# Antibody Fv variants against an HTH cro/C1-type domain-containing protein

Target, an HTH cro/C1-type domain-containing protein: MNMFNPPHPGEFIKEVFLEPYGISYRTVAAKLKVSPSTFQRLIKQQSNVTPEMALRLSKTLGRSPESWLIMQDNYNLWQAKQNLNIDEVEKLAIPV

Starting Fv, numbered sequentially along each chain: VH: QVQLQQSGPRLVRPSQTLSLTCAISGDSITNSDVGWSWIRQSPSRGLEWLGRTSYMGIWRNKYAVSVESRITVNPDTSRNQFTLQLNSVTPEDTALYYCARIENGSRWGHHFDYWGQGTLVTVSS VL: QSALTQPASVSGSPGQSITISCTGTSSDVGSIGNVHWYQQHPDKAPKVLLYEDKNRPSGVSSRFSGSKSGNTASLTISGLQAEDQADYHCQSQGKSRREVFGGGTKLTVL

Here is the predicted structure of the unmutated complex.
């Protein structure tokens, strides 16, 4: 059901592509055709993967665009669950 | 039923590499809902998490800062097991070593639900 | 990074209630659902007692309960029994995605 320890896409990129190969932010930003600052915000987990970015990431780094979007959603859901007291949220009673 | 069975040498000399193996039954090492961890215990430091590997189409590793320059956790999918390698050991690495599965609940609270039996490793000359 | 703070030992008499504390930071213990407790009898591996602050796995007595206030979590054992004599550890995950344990608490049943 829940992916273990869902990463932010920026963290995943850093772990899988940057650190193992010593690739700079600037190199990847150039391949993505985005500004270095745009890519740095993603790596620092300060921005979400948008559909456009998912398409760019898919082309440059692989994986499907859907995989990048799902990774972002799982991370955001995990963060929300750490801060939301879901136990106080009620079911809607629907007559049968 | 998930079971974790540990194996490996109990005595290691200083400067050598400590290697332990954890064999998994009742689950797959590629189960993406969980992670696979090493933890050690000593009287002076209590329980100390060392690192983990987890599968997400690729293997992701995370290590404790205290050992990250010396540690490797390696999955072996063909044998459904994972290993700990800790390089350049000293007597301070003497401890009871555990492997454990780490899972998350509905809040992604990461906790260890299955543990191996433990292996006491002594580092001395 | 830093170990969570637990008392080194706690004692109580059969039938009493005792509480073991686990203190950390807002980013670990203070995060909702981020504290887990383990019971460890001598010469045995730890066993999960409570997870995500207060949830009991199947087979764990309702005498064990968890609570949290600010950056301090508490494990409460009511109706203390001889078999509760064990070591108790808390655990959490910090922002670096690294697990951290408390120093452990030895519970003695008098």
């Amino acid at each position: 059901m829940n992916m273990f320890n869902p990463p932010h896409p920026g963290e995943f990129i850093k772990e899988v592509f940057l650190e193992p190969y010593g690739i700079s932010y600037r190199t990847v930003a150039a391949k993505l055709k985005v500004s270095p600052s745009t890519f740095q915000r993603l790596i620092k987990q300060q921005s979400n993967v948008t559909p456009e970015m998912a398409l760019r990431l898919s082309k440059t780094l692989g994986r499907s665009p859907e995989s990048w979007l799902i990774m972002q959603d799982n991370y955001n859901l995990w963060q929300a669950k750490q801060n939301l007291n879901i136990d106080e949220v009620e079911k809607l009673a629907i007559p049968v | 039923q998930v079971q974790l069975q540990q194996s490996g040498p109990r005595l290691v000399r200083p400067s050598q590499t400590l290697s332990l193996t954890c064999a998994i039954s009742g689950d797959s090492i590629t189960n993406s809902d969980v992670g696979w961890s090493w933890i050690r215990q000593s009287p002076s430091r209590g329980l100390e998490w060392l690192g983990r590997t987890s599968y997400m189409g690729i293997w992701r590793n995370k290590y404790a800062v205290s050992v990250e320059s010396r540690i490797t956790v390696n999955p072996d999918t063909s044998r459904n097991q994972f290993t700990l390698q800790l390089n350049s050991v000293t007597p301070e690495d003497t401890a009871l070593y555990y492997c454990a599965r780490i899972e998350n609940g509905s809040r992604w609270g990461h906790h260890f639900d299955y543990w191996g039996q433990g292996t006491l490793v002594t580092v001395s000359s | 990074q830093s170990a969570l703070t637990q008392p080194a030992s706690v004692s109580g008499s059969p039938g009493q209630s005792i509480t073991i504390s686990c203190t950390g930071t807002s980013s670990d213990v203070g995060s909702i659902g981020n504290v887990h407790w383990y019971q460890q009898h001598p010469d045995k591996a730890p066993k999960v007692l409570l997870y995500e602050d207060k949830n009991r796995p199947s087979g764990v007595s309702s005498r064990f309960s968890g609570s949290k206030s600010g950056n301090t979590a508490s494990l409460t054992i009511s109706g203390l029994q001889a078999e509760d004599q064990a070591d108790y550890h808390c655990q959490s995950q910090g922002k670096s995605r690294r697990e951290v344990f408390g120093g452990g608490t030895k519970l003695t049943v008098l």

All structures and outcomes below were computed from models of the binding interface, and none was measured.

Trial 1. The heavy chain took two swaps, M56I/E103F. Met56, in CDR-H2, had rested against target Met3, Pro7, Phe12 and Met71, while Glu103, in CDR-H3, only grazed target Phe4. The pair was predicted to impair binding severely, and the starting design remained the current lead. The variant could not be placed reliably on the target. A shorter, branched isoleucine may have fitted that hydrophobic patch less well than flexible methionine, but the new phenylalanine could also have been responsible.

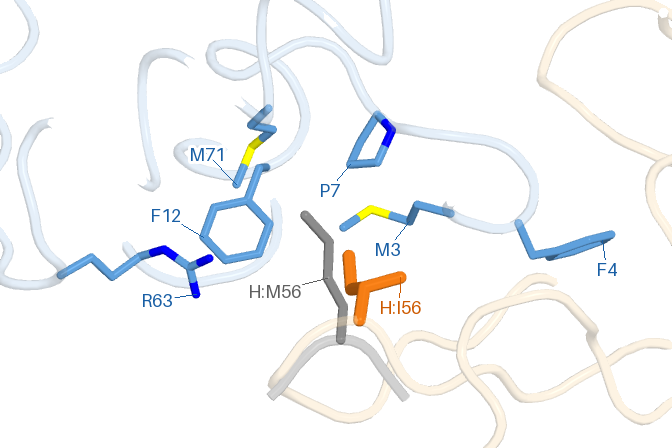
Heavy M56I, with the old side chain in gray, the new one in orange, and target Met3, Phe4, Pro7, Phe12, Arg63 and Met71 in blue. Here and below, any dashes link polar atoms that lie close in one sampled model; some don't hold up in repeat predictions, and the text doesn't count them.

Trial 2. Heavy V34Y put a large aromatic ring in CDR-H1, where valine had made only marginal contact with target Phe4. This swap was predicted to impair binding and was dropped. No dependable model of the complex emerged, so crowding of the loop or of target Phe4 was only a possible explanation.

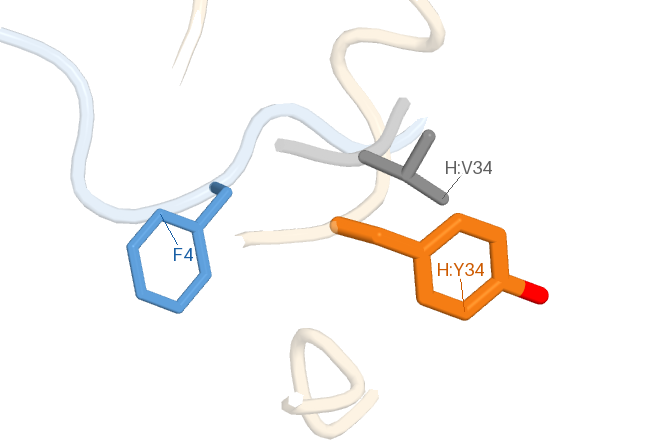
Heavy V34Y beside target Phe4.

Trial 3. Light S31L replaced a CDR-L1 serine that had just reached target Gln82. It was predicted to improve binding and became the current lead. Leu31 now lay against target Gln82, probably because its longer, nonpolar side chain could cover the glutamine's methylene groups. Farther away, heavy Trp108 gained contact with target Asn74, and light Arg97 with target Asn5.

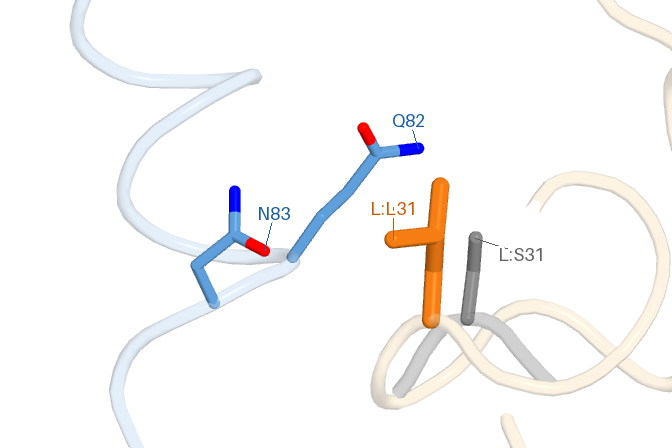
Light S31L with target Gln82 and Asn83.

Trial 4. Heavy D33S removed a negative charge from CDR-H1, where the aspartate had leaned on target Met1. Predicted binding was essentially unchanged, and the swap was not kept. Ser33 instead formed a hydrogen bond to the backbone of target Asn2, so one modest contact seemed to have replaced another.

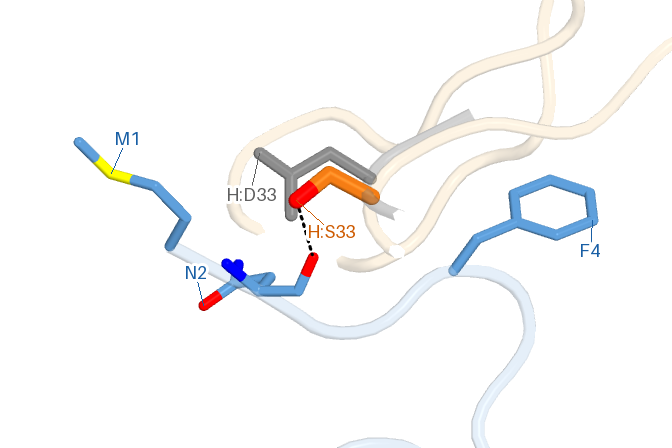
Heavy D33S with target Met1, Asn2 and Phe4.

Trial 5. Light N34R introduced a long, positive side chain at a CDR-L1 position that had brushed target Gln82. The swap was predicted to impair binding, and the current lead stood. Arginine engaged that glutamine no more than asparagine had, and its neighbours suffered. Light Leu31 came away from target Gln82, while light Ile32 lost its backbone hydrogen bond to that residue and its contact with target Asn83. The added bulk may have pushed the loop off this helix.

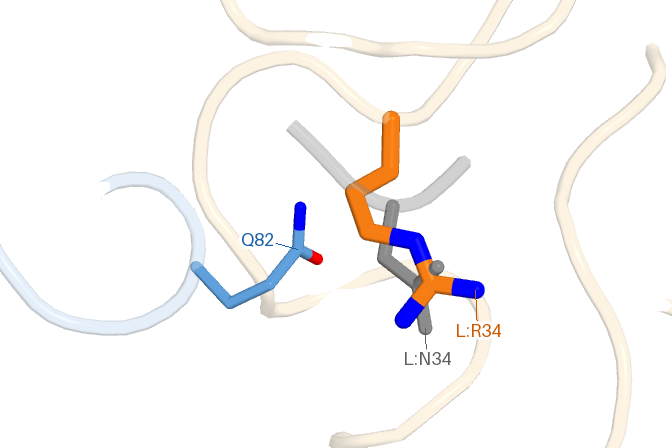
Light N34R beside target Gln82.

Trial 6. Heavy S32L changed a CDR-H1 serine whose backbone had been hydrogen-bonded to that of target Phe4. Binding was predicted to be heavily impaired, so serine stayed. The modelling gave no trustworthy arrangement of the complex. Leucine could in principle have made the same backbone bond, which suggested that its size or its effect on loop shape was the difficulty.

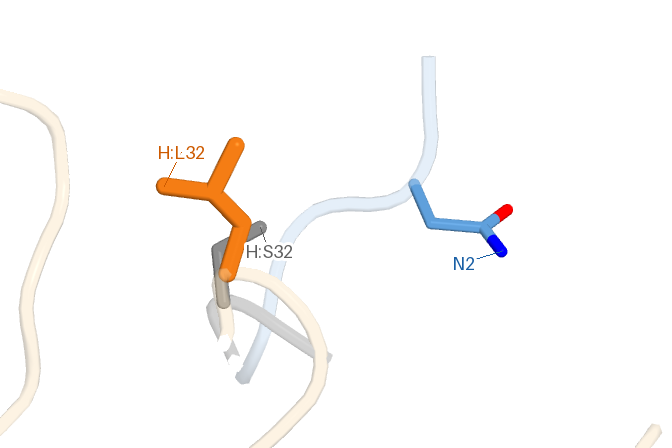
Heavy S32L near target Asn2.

Trial 7. In CDR-H2, heavy S54E replaced a small serine that had sat against target Phe4. Glutamate was predicted to impair binding sharply and was not carried forward. Its contacts could not be assigned with confidence, but a longer, charged side chain would plausibly have been hard to bury beside the phenyl ring.

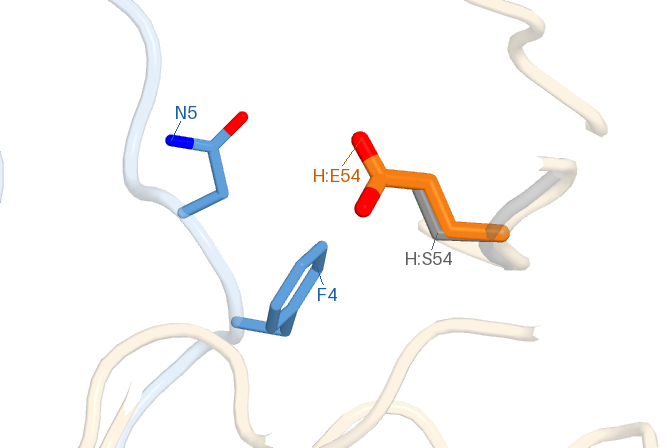
Heavy S54E laid onto the earlier design's pose, with target Phe4 and Asn5.

Trial 8. Heavy H110V altered a CDR-H3 histidine that had contacted target Phe4, Asn5 and Trp78 and formed a hydrogen bond to Asn5. Valine was predicted to improve binding, and it joined light S31L in the current lead. Val110 touched only target Asn5. Heavy Ser32 and Asn104 also lost their hydrogen bonds to the backbone of target Phe4 and Met3, respectively, and heavy Arg107 lost a salt bridge to target Asp87. These contacts did not explain the gain, although a smaller, nonpolar residue might have eased crowding or been cheaper to bury.

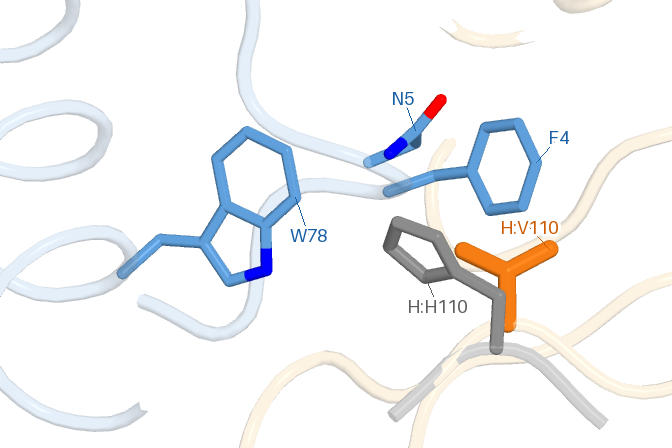
Heavy H110V with target Phe4, Asn5 and Trp78.

Trial 9. Both chains changed in heavy D33M/light R97S. Heavy Asp33 had only skimmed target Asn2 and Phe4. Light Arg97, in CDR-L3, had hydrogen-bonded to the backbone of target Asn5 and Pro6, formed a salt bridge with Glu11 and rested on Trp78. Together the swaps were predicted to impair binding greatly, and neither was kept. The bound structure was too uncertain to read. Losing the arginine's reach and charge seemed the likelier cause, though neither swap was tested alone.

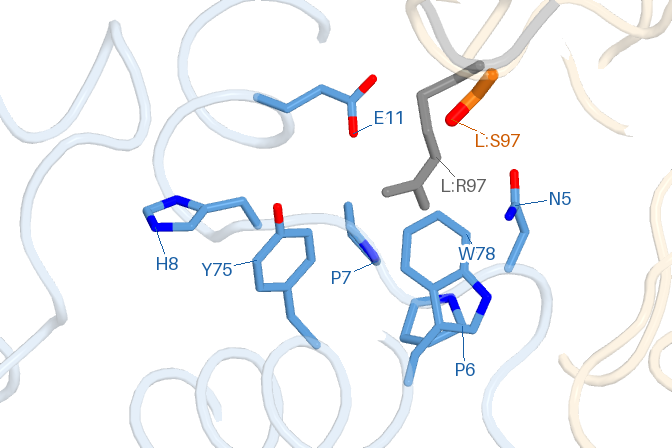
Light R97S laid onto the earlier design's pose, with target residues including Asn5, Pro6, Glu11 and Trp78.

Trial 10. Heavy W108G/light I32V shrank two side chains. Heavy Trp108, in CDR-H3, had nestled among target Pro6, Asn74, Leu77, Trp78 and Lys81 and bonded to the backbone of Met3. Light Ile32, in CDR-L1, had covered target Gln82, Asn83 and Leu84, with a backbone hydrogen bond to Gln82. Predicted binding stayed about level, and the current lead was retained. The backbone of heavy Gly108 bonded to target Trp78 and Gln82, while light Val32 preserved only the interactions with Gln82. Heavy Ser32, Asp33 and Asn104 gained contacts with the target's N-terminal loop, whereas heavy Ser106 and Arg107 lost hydrogen bonds to target Lys81. This rearrangement may have offset the missing ring.

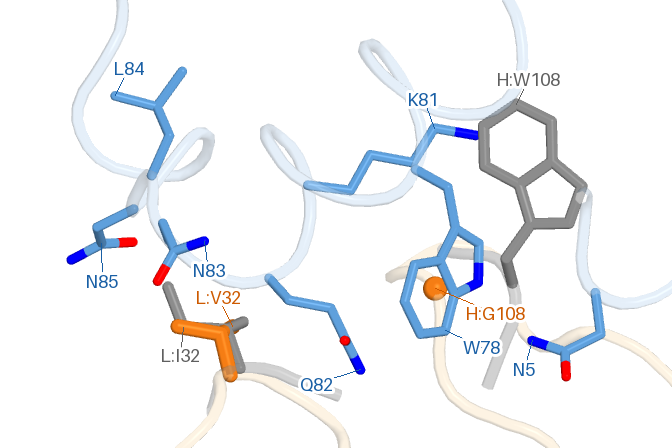
Heavy W108G/light I32V with target residues including Trp78, Lys81, Gln82, Asn83 and Leu84.

Trial 11. Heavy D33N substituted a neutral amide for the CDR-H1 aspartate, which had lightly touched target Asn2 and Phe4. It made little difference to predicted binding and was left out. Asn33 had only glancing contact with target Met1, Asn2 and Phe4, and heavy Trp108 slipped away from target Asn74. As with serine, the result suggested that the charge here mattered little.

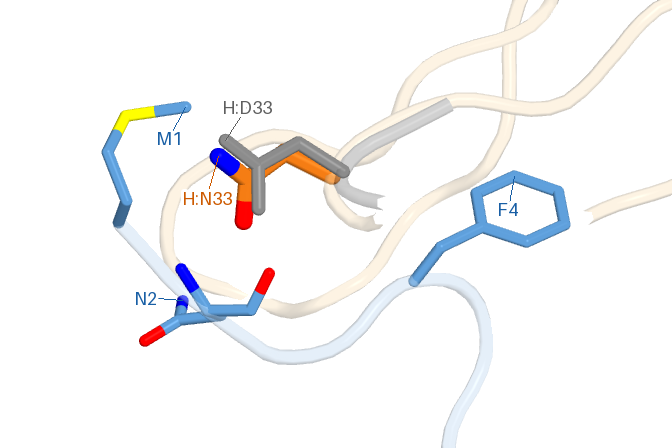
Heavy D33N with target Met1, Asn2 and Phe4.

Trial 12. Light I32Y placed an aromatic ring where the CDR-L1 isoleucine had lain along target Gln82, Asn83 and Leu84 and shared a backbone hydrogen bond with Gln82. Tyrosine was predicted to impair binding by a wide margin, so isoleucine remained. Tyr32 merely grazed target Asn83, and light Leu31 lost its hold on target Gln82. Heavy Ser32 and Asn104 regained bonds to the target's N-terminal backbone, and heavy Arg107 traded a bond to target Lys81 for one to Gln82. Since valine had been tolerated as part of a pair, the ring was probably too large to let CDR-L1 settle.

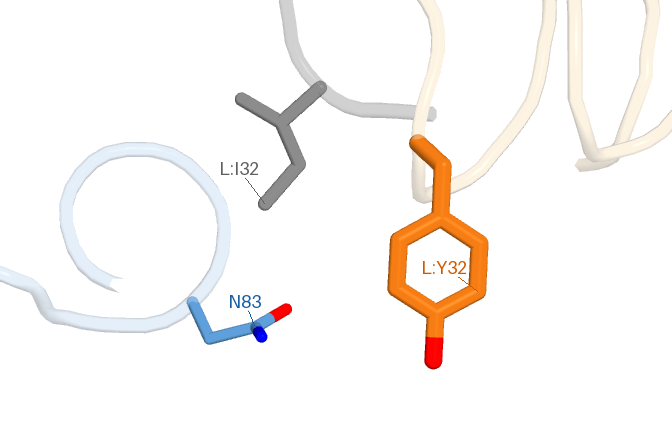
Light I32Y near target Asn83, with the old binder laid onto the new pose.

Trial 13. Heavy R60Q changed a CDR-H2 arginine that had stretched across target Pro7 and Phe12 and hydrogen-bonded to the backbone of Phe4 and Asn5. The swap was predicted to impair binding severely and was discarded. No reliable complex was obtained, but glutamine may have been too small to cover the same surface.

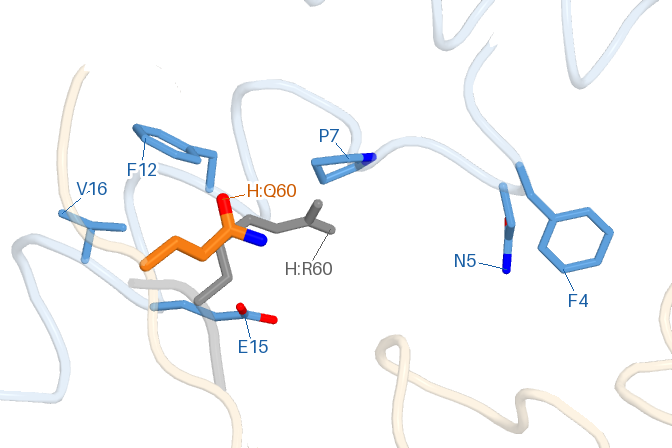
Heavy R60Q with target Phe4, Asn5, Pro7, Phe12, Glu15 and Val16.

Trial 14. Heavy R60Y/S106D replaced that same arginine, over target Pro7 and Phe12, along with a CDR-H3 serine whose backbone had bonded to target Lys81. The combination was predicted to improve binding, and both swaps entered the current lead. Heavy Tyr60 spread over target Pro7, Phe12, Glu15 and Val16 and hydrogen-bonded to Glu15, while heavy Asp106 scarcely met target Lys81. Heavy Ser32, Asn104 and Trp108 gained hydrogen bonds to target Phe4, Met3 and Trp78, respectively. In exchange, heavy Met56, Asn104 and Trp108 lost their respective interactions with target Met71, Phe4 and Met3. Broad coverage at heavy position 60 would explain why arginine and tyrosine fared better than glutamine, although the contribution of S106D could not be separated.

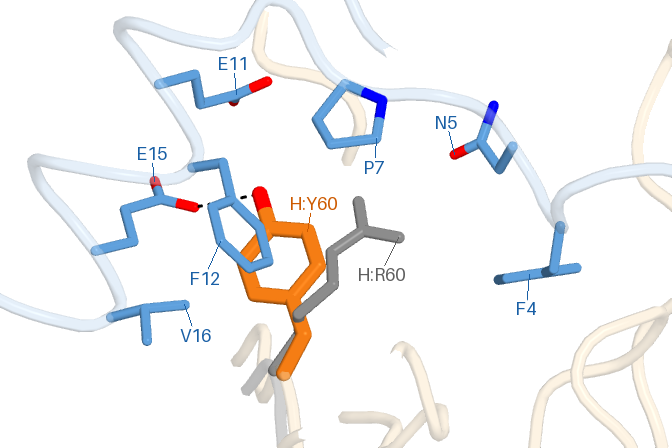
Heavy R60Y with target residues including Pro7, Phe12, Glu15 and Val16.

Trial 15. Heavy D33Y/R107W added two aromatic rings. In CDR-H1, Asp33 had touched target Met1 and bonded to the backbone of Asn2; in CDR-H3, Arg107 had bonded to the backbone of target Lys81 and Leu84. This pair was predicted to impair binding and was not adopted. Tyr33 lay against target Met1 and Asn2, and Trp107 against target Lys81, without the former hydrogen bonds. Heavy Asn104, heavy Asp106 and light Leu31 picked up contacts, but heavy Ile58 left target Phe12, and heavy Trp108 and light Ile32 lost backbone bonds to target Trp78 and Gln82, respectively. The added packing apparently failed to repay those losses, though neither swap could be singled out.

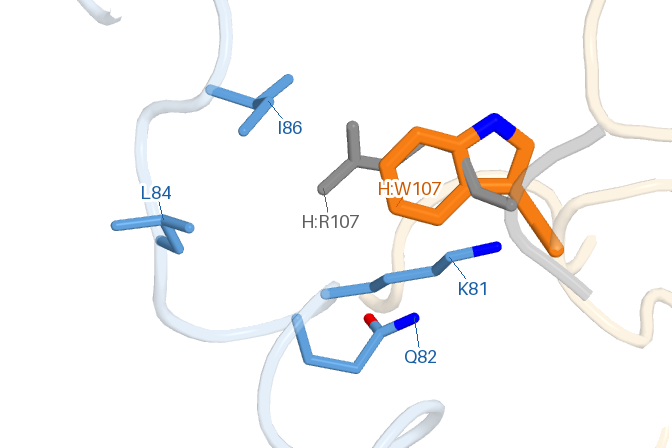
Heavy R107W with target Lys81, Gln82, Leu84 and Ile86.

The best design overall came from trial 14 and carried light S31L with heavy R60Y/S106D/H110V. It was predicted to bind far better than the starting Fv, and its interface was modelled with confidence.

Final Fv: VH: QVQLQQSGPRLVRPSQTLSLTCAISGDSITNSDVGWSWIRQSPSRGLEWLGRTSYMGIWYNKYAVSVESRITVNPDTSRNQFTLQLNSVTPEDTALYYCARIENGDRWGVHFDYWGQGTLVTVSS VL: QSALTQPASVSGSPGQSITISCTGTSSDVGLIGNVHWYQQHPDKAPKVLLYEDKNRPSGVSSRFSGSKSGNTASLTISGLQAEDQADYHCQSQGKSRREVFGGGTKLTVL

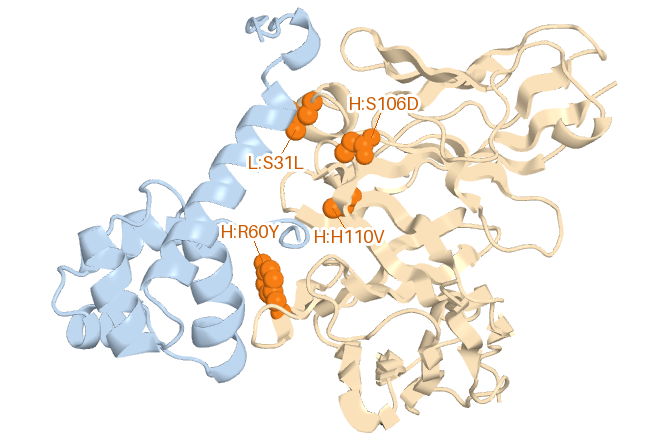
The whole final complex, with the target in pale blue, the binder in pale orange and the side chains that differ from the start as orange spheres.

The predictions favored a binder that held both the target's N-terminal region and its helix around Trp78 and Gln82. Target Phe4 was surrounded by heavy Arg52, Ser54, Ile102 and Val110, with a backbone bond from heavy Ser32. Compact side chains were preferred at heavy 32, 34, 54 and 110. The patch around target Pro7, Phe12 and Val16 suited broad hydrophobic cover from heavy Met56, Ile58 and Tyr60, while the acidic Glu11 beside it paired with heavy Lys62 and light Arg97.

Near target Gln82, the models favored medium-sized aliphatic residues at light 31 and 32, and probably a hydrogen-bond donor such as arginine at heavy 107. Heavy Trp108 made extensive contacts yet was replaceable in one paired swap, and heavy 33 tolerated small polar residues. The predictions argued against bulky swaps at light 32 and 34, glutamine at heavy 60, and larger or charged replacements for the serines beside target Phe4.